A surface that mixes exposed hydrocarbon with hydroxyl groups sets a binder two tasks: to cover the nonpolar side chains, and to replace the water it strips from the polar ones. The site studied here, on a bacterial DUF4911 domain-containing protein, posed both, offering leucine, valine, serine and tyrosine on its strands beside a largely hydrophobic loop. The binder was a nanobody (VHH) of 118 residues. Structures and effects on binding all came from computational prediction, and none was measured.

Target sequence: MLLRYFRVDRRDIGYFRFTLEAYEGLATLSTLDAQNGIVVLSIPECFAEDVAALLTALAHEMSLTEISFSDDLALPLPLKQETHNDS

Starting nanobody: EVQLQESGGGLVQAGGSLRLSCAASGSTFPIIAMGWYRQAPGKQREVVAVILSDGAIDYVDSVKGRFTISRDNAKNTVYLQMNSLKPEDTAVYYCNVILDDEDGTSEWGKGTLVTVSS

This is the structural model for those sequences.
């Protein structure tokens, strides 16, 4: 299994998952942080090129930023609210 | 609502070992990801290891070869075997689970302190 991590707009997670389901068997999407749009794809090595082609096409339709497991996932989780005094 | 019970933290000498456990209960949805994060004093929380429901695993580079994540799906429990511990591993370790629901619900444990003395 090859793991690839992405930050997307949280509103696009459903579309991302729907798109991958249309190509059943290529990769599985898991959400690591829904609020911050962090997802991971589990990719069988034999489908790595097919998934790369799909991701290239998908990047034309939505914001899709590849991130690293250690460096970019080291950001604070979960998102904390600032102190609220009204509203 | 998912409840997370962490255990296994403590004080250990450098070079020593600890095993963390985190049991998840009360989930009405399958758990698609389980992980361990840590936060050292004055630092941001960082990822340590993640294990997915398909068995895929990843580690932060600083723990590769020393830490091993595993899960027991029958018990909804994730483990972190920590070997060759270093003072820089000192932190509060948090269990995290992600549910296979429409919202991608994430739950966090309260944390367990690991202190590695030189």
């Amino acid at each position: 299994m090859l793991l690839r991590y992405f930050r997307v707009d949280r509103r696009d997670i459903g579309y991302f998952r729907f798109t991958l389901e249309a190509y059943e068997g290529l990769a599985t999407l898991s959400t690591l942080d829904a609020q911050n749009g962090i997802v991971v794809l589990s990719i069988p090595e034999c489908f790595a090129e097919d998934v790369a082609a799909l991701l290239t096409a998908l990047a034309h339709e939505m914001s899709l930023t590849e991130i690293s497991f250690s460096d970019d996932l080291a950001l604070p989780l979960p998102l904390k609210q600032e102190t609220h005094n009204d509203s | 609502e998912v409840q997370l019970q962490e255990s296994g933290g403590g004080l250990v000498q450098a070079g020593g070992s600890l095993r963390l456990s985190c049991a998840a209960s009360g989930s009405t949805f399958p758990i698609i990801a389980m992980g361990w994060y840590r936060q050292a004093p004055g630092k941001q929380r960082e990822v340590v290891a993640v294990i997915l429901s398909d068995g895929a695993i990843d580690y932060v580079d600083s723990v590769k070869g020393r830490f091993t994540i595993s899960r027991d799906n029958a018990k909804n429990t994730v483990y972190l075997q920590m070997n060759s511990l270093k003072p820089e591993d000192t932190a509060v370790y948090y269990c995290n689970v992600i549910l296979d629901d429409e919202d991608g619900t994430s739950e966090w444990g309260k944390g367990t302190l690991v202190t590695v003395s030189s």

Numbering ran sequentially along each chain, without an antibody scheme. In the starting model, the binder's CDR2 met the strands: Ala56 and Asp58 lay against target Leu3, while Asp54 and Asp58 hydrogen-bonded to target Ser42 and Tyr5, respectively. Binder Ile32 (CDR1) rested on target Ser30, and Ile98 (CDR3) on target Leu32. Framework residues covered the target loop from Phe69 to Pro78. Each step mutated the incumbent, the best design so far, and was compared with it.

The first step, L52I+I98D+D103N, scored below the starting design. Binder Leu52, in CDR2, had grazed target Leu3, Ser30, Val40 and Ser42, and Asp103, in CDR3, had brushed target Ala34. The variant could not be placed reliably on the target. Putting a carboxylate where Ile98 had met target Leu32 was a plausible cost, but the mutations could not be separated.

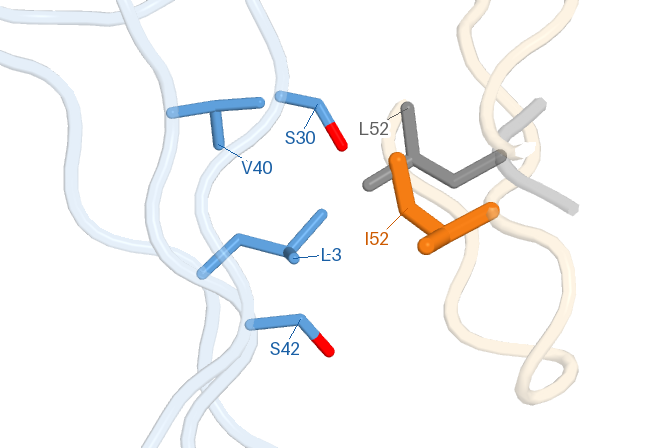
L52I near target Leu3, Ser30, Val40 and Ser42, with the old side chain gray, the new one orange and target residues blue. These views use one predicted model apiece and draw its polar contacts as dashes; the text follows the consensus of the predictions, so the two can differ.

L52S+Y59P gave a predicted loss, and no dependable binding mode emerged. Serine removed most of the hydrocarbon at position 52. Proline replaced a CDR2 tyrosine that had only skimmed target Phe69, but it also removed a backbone NH and may have strained the chain.

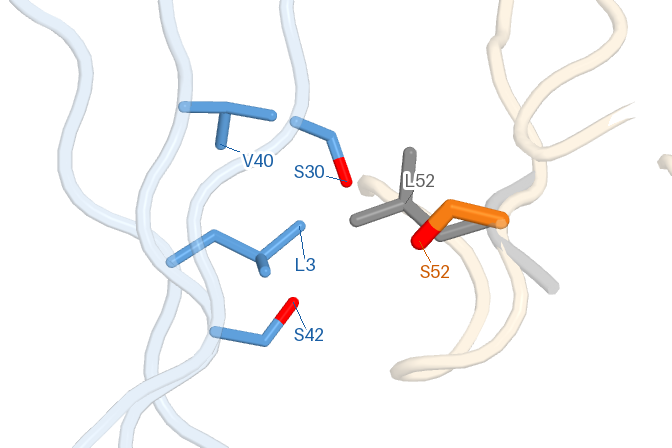
L52S, overlaid on the earlier pose, with target Leu3, Ser30, Val40 and Ser42.

With L52N alone, the modelled interface deteriorated sharply, leaving the nanobody without a credible placement. Asparagine resembles leucine in shape but is polar, so the light contacts with target Leu3 and Val40 apparently depended on a nonpolar side chain.

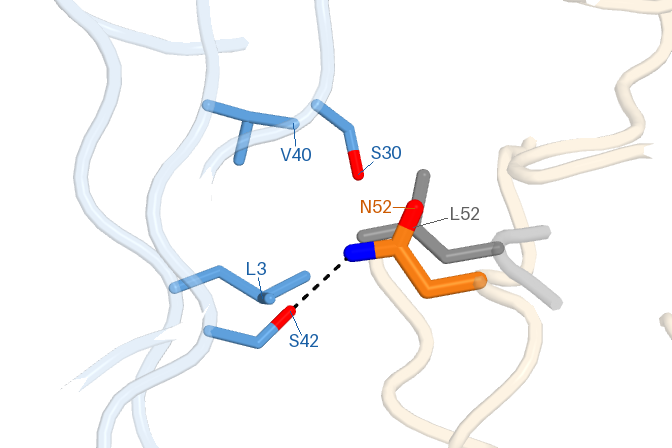
L52N beside target Leu3, Ser30, Val40 and Ser42.

A56W was expected to hurt badly. The methyl group of binder Ala56 had sat against target Leu3, and with tryptophan the model found no convincing complex. The indole was probably too bulky for this close approach to the strand.

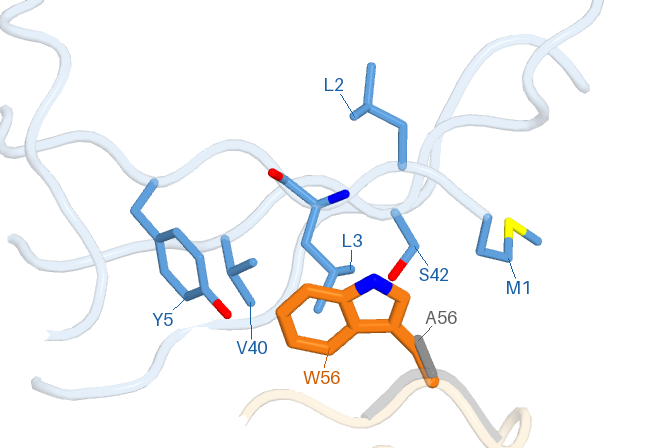
A56W, superposed on the earlier pose, among target Met1, Leu3, Tyr5, Val40 and Ser42.

L52D+D54W+I98V scored far below the incumbent, with the docking again unresolved. It put a charge beside target Leu3 and Val40, removed the carboxylate that had bonded to target Ser42, and shortened the side chain on target Leu32. Either CDR2 mutation could have been responsible.

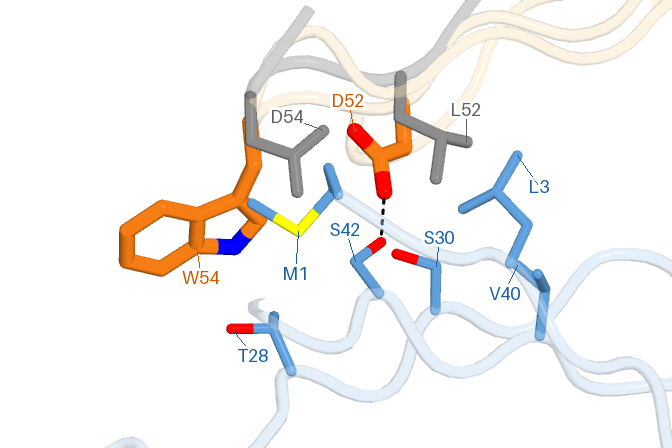
L52D+D54W with target Leu3, Ser30, Val40 and Ser42.

I32R+D58N brought a predicted gain and became the incumbent. Binder Arg32 made no persistent contact in place of the isoleucine's packing on target Ser30. Asn58 kept the hydrogen bond to target Tyr5 and the packing on Phe69, though not that on Leu3, and binder Asp101 acquired a hydrogen bond to the backbone of target Thr31. A neutral amide may have been cheaper to bury among aromatic rings than a carboxylate, although this step isolated neither mutation.

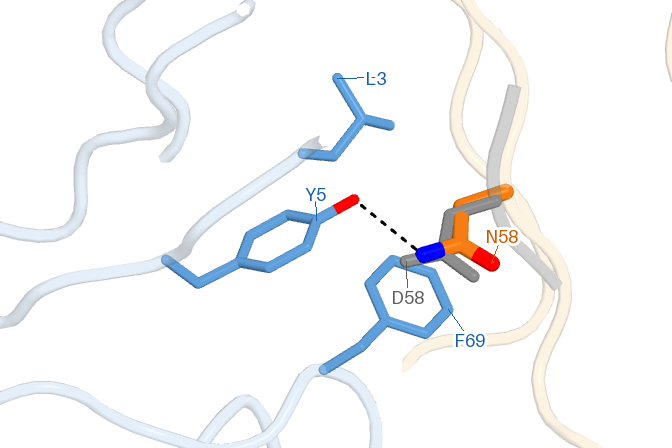
D58N with target Leu3, Tyr5 and Phe69.

V50S+A56V+D103G made binding less likely, by the model, and shifted the pose. In CDR2, Ser50 only grazed target Phe69, on which valine had packed, and Val56 left target Leu3 for a faint contact with Met1. The Gly103 backbone bonded to target Arg17, binder Tyr37 bonded to target Tyr5, and binder Arg32 settled on target Met1 and Thr28. These contacts seemingly did not repay the loss of the Asp54 and Asn58 hydrogen bonds and of Leu52's packing on target Val40.

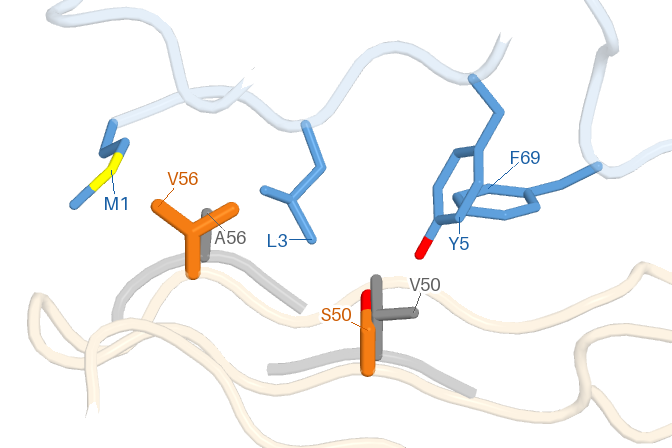
V50S+A56V, with the old binder laid onto the new pose, near target Met1, Leu3, Tyr5 and Phe69.

I98V improved the modelled interface and was carried forward. Valine packed on target Leu32 as isoleucine had, so the contacts did not explain the gain. A side chain shorter by one carbon may simply have fitted more easily.

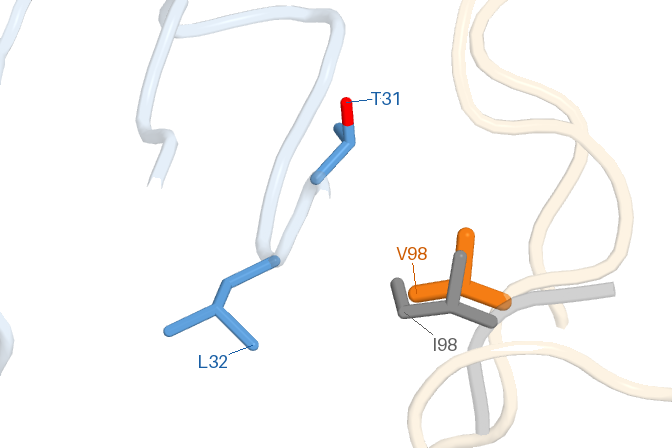
I98V beside target Thr31 and Leu32.

D103E produced a large predicted loss. Binder Asp103 had held no lasting contact in the incumbent, and glutamate only brushed target Ala34. Elsewhere, binder Asp101 lost its hydrogen bonds to target Thr31, and Leu52 its packing on target Ser30. Since the charge was unchanged, the extra methylene may have acted by disturbing CDR3.

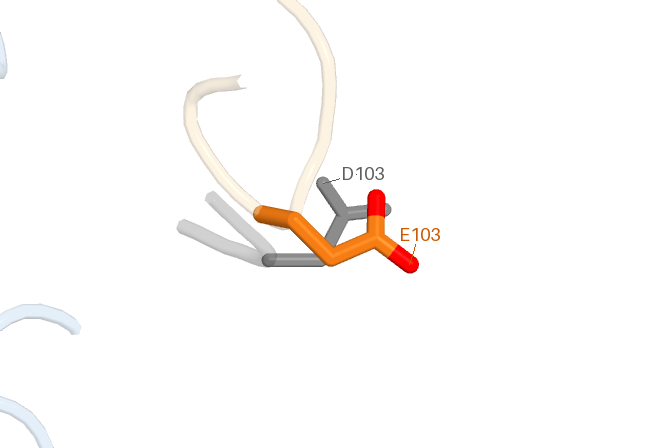
D103E, with no target residue close enough to be drawn.

Y59L+D103E also scored far below the incumbent. Leu59 skimmed target Phe69 as tyrosine had, and Glu103 again brushed target Ala34. The bonds from binder Asp101 to target Thr31 disappeared once more, as did the packing of binder Glu102 on target Gly14. D103E alone had sufficed for such a loss, so little could be inferred about Y59L.

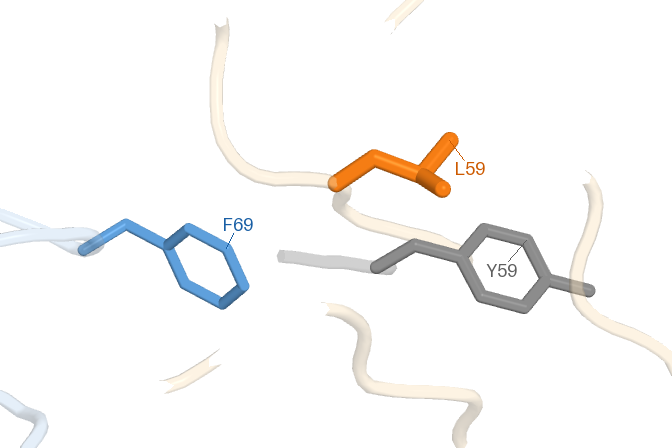
Y59L next to target Phe69.

After I57M+N58T+E102Y, the design was much less likely to bind, by the model. Met57, like the CDR2 isoleucine it replaced, hardly reached target Leu3. Thr58 retained the bond to target Tyr5 and packed on both Tyr5 and Phe69. Tyr102 stayed against target Arg17 but left Gly14. Removing an acid beside that arginine may have been costly, but the contacts changed too little to account for the drop.

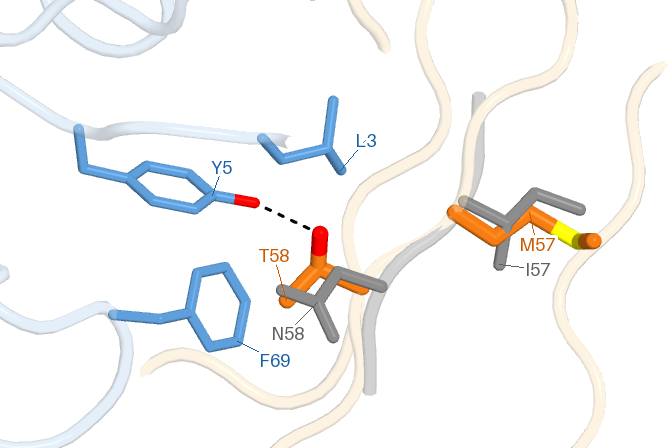
N58T+I57M with target Leu3, Tyr5 and Phe69.

S53G+A56D+V98I was expected to hurt. CDR2 position 53 had no stable contact with either residue. Asp56 kept the packing on target Leu3, reached Met1 and bonded to Ser42, while Ile98 remained on target Leu32. Binder Glu102 left target Gly14, and binder Arg32 was no longer close to the like-charged target Arg17. Reversing the helpful I98V, or partly burying a charge at position 56, may have outweighed the new contacts.

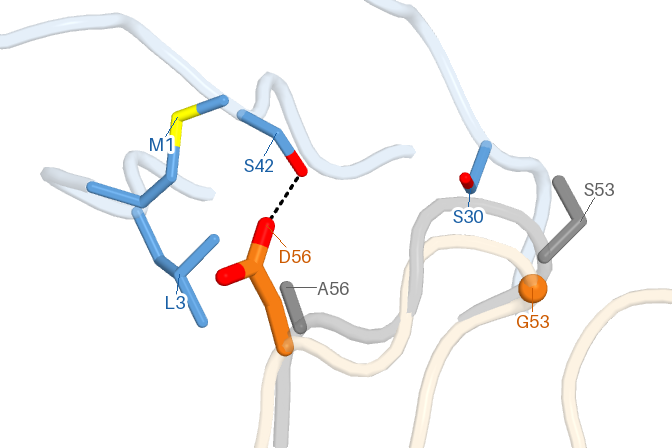
A56D+S53G with target Met1, Leu3, Ser30 and Ser42.

For R32I+I57T+V98I, the predicted loss was large, and no trustworthy pose remained. The step removed the positive charge near target Arg17, made the peripheral residue beside target Leu3 more polar, and restored the longer side chain at target Leu32. Any relief of charge repulsion was evidently insufficient.

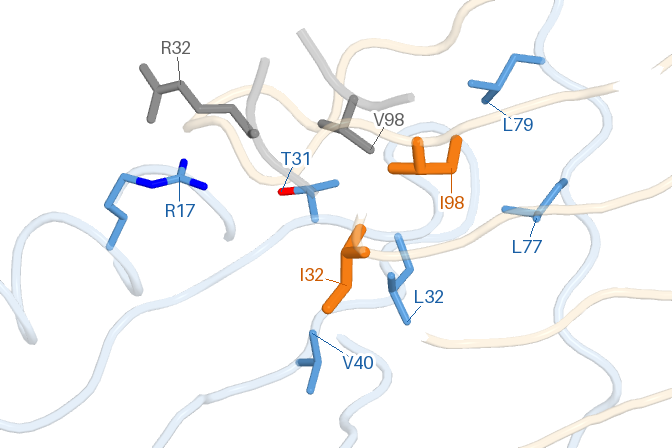
V98I+R32I with target Arg17, Thr31, Leu32 and Val40.

R32I by itself scored far below the incumbent. The isoleucine packed on target Leu32, but the nanobody bound in a different orientation. Despite its proximity to target Arg17, the arginine seemed to support the incumbent's pose, for reasons its contacts did not reveal.

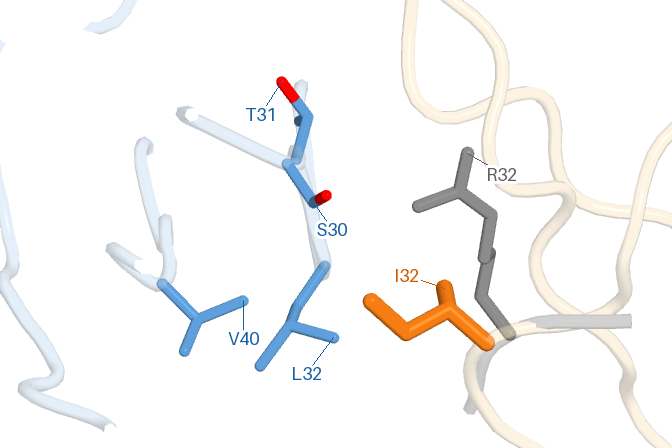
R32I, with the old binder overlaid on the new pose, beside target Ser30, Thr31, Leu32 and Val40.

I57T left the prediction essentially unchanged and was not retained. Threonine grazed target Leu3 as isoleucine had, and binder Val98 added packing on target Thr31. Position 57 appeared tolerant of a polar group, making I57T an unlikely cause of the earlier loss with R32I+I57T+V98I.

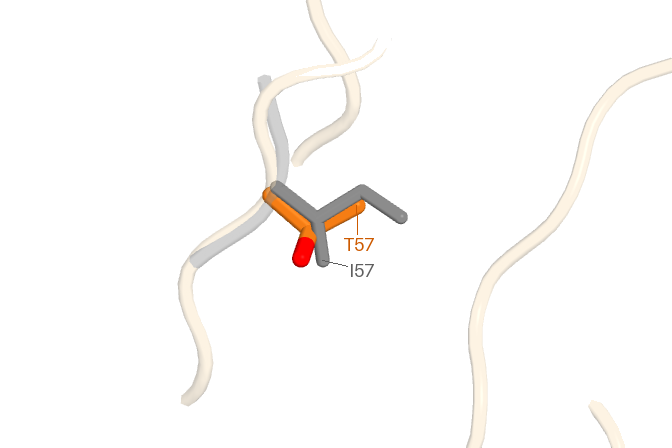
I57T, with no target residue near enough to be shown.

Under L52S, the modelled interface deteriorated severely. In the incumbent, binder Leu52 had packed on target Ser30 and Val40, whereas the serine variant had no reliable position on the target. As with asparagine, the likely cause was the loss of nonpolar cover over the strands.

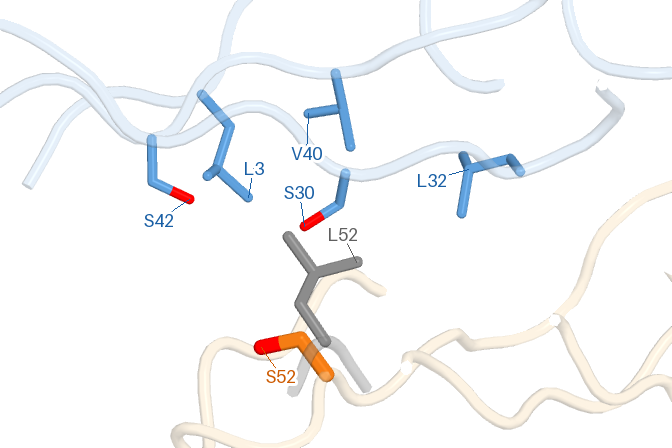
L52S, placed on the earlier pose, among target Leu3, Ser30, Leu32, Val40 and Ser42.

R32I+Y59L was far less likely to bind, by the model, and yielded no well-defined complex. It removed the arginine near target Arg17 and the aromatic ring at the edge of target Phe69. The outcome matched that of R32I alone, so the leucine offered no apparent compensation.

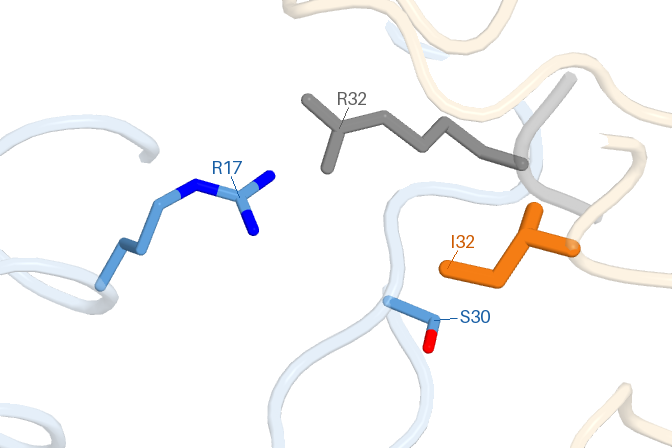
R32I with target Arg17 and Ser30.

R32I+A33M+Y59L scored above the incumbent and replaced it. In CDR1, Ala33 had only grazed target Thr31 and Leu32, but methionine packed on Leu32. Ile32 and Leu59 lightly touched target Ser30 and Phe69, respectively. The pose shifted: binder Leu52 moved from target Ser30 and Val40 onto Leu3, and binder Val47 left target Leu73. Binder Asp103 formed a backbone-to-backbone hydrogen bond with target Ala34, and binder Trp108 bonded to the backbone of target Pro76. Only A33M distinguished this variant from the preceding one, so it accounted for the reversal in this background, probably because its long, flexible side chain reached a surface that alanine could not.

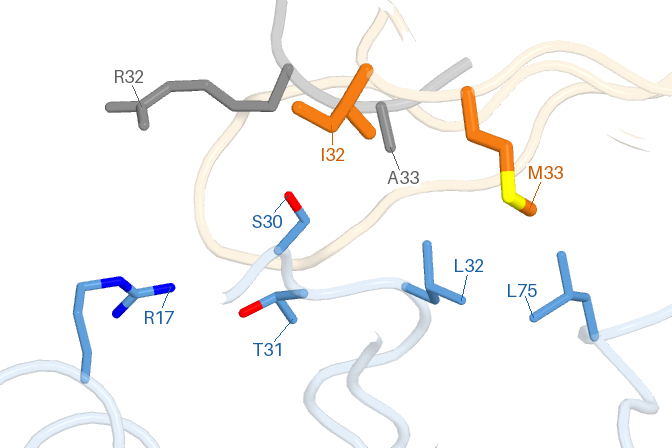
A33M+R32I with target Arg17, Ser30, Thr31, Leu32 and Leu75.

This design was the best overall and scored far above the start, although its predicted interface was only moderately confident. It carried A33M+D58N+Y59L+I98V, position 32 having returned to isoleucine.

Final nanobody: EVQLQESGGGLVQAGGSLRLSCAASGSTFPIIMMGWYRQAPGKQREVVAVILSDGAINLVDSVKGRFTISRDNAKNTVYLQMNSLKPEDTAVYYCNVVLDDEDGTSEWGKGTLVTVSS

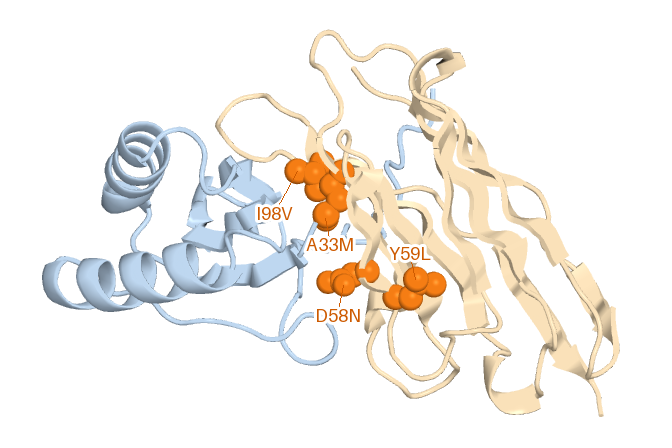
The final complex, with the target pale blue, the binder pale orange and side chains that differ from the start as orange spheres.

The predictions favored nonpolar side chains of well-matched size over the target's strands. Target Leu32 was best covered by binder Met33 and Val98, and target Leu3 by Leu52 and a small Ala56. At the polar positions, the best model paired binder Asn58 with target Tyr5, Asp54 with target Ser42, and Asp103 with target Arg10 through a salt bridge. Along the loop, binder Val47, Val50 and Asn58 packed on target Phe69, Val60 on Ser70, Arg45 on Leu77, and Trp108 on Leu75, Leu77 and Pro78; most of these contacts were never tested individually. The predictions argued against polar residues at binder position 52, tryptophan at 56 and glutamate at 103. Once Asn58 and Val98 were in place, they also disfavored exchanging Arg32 for isoleucine unless Met33 came with it.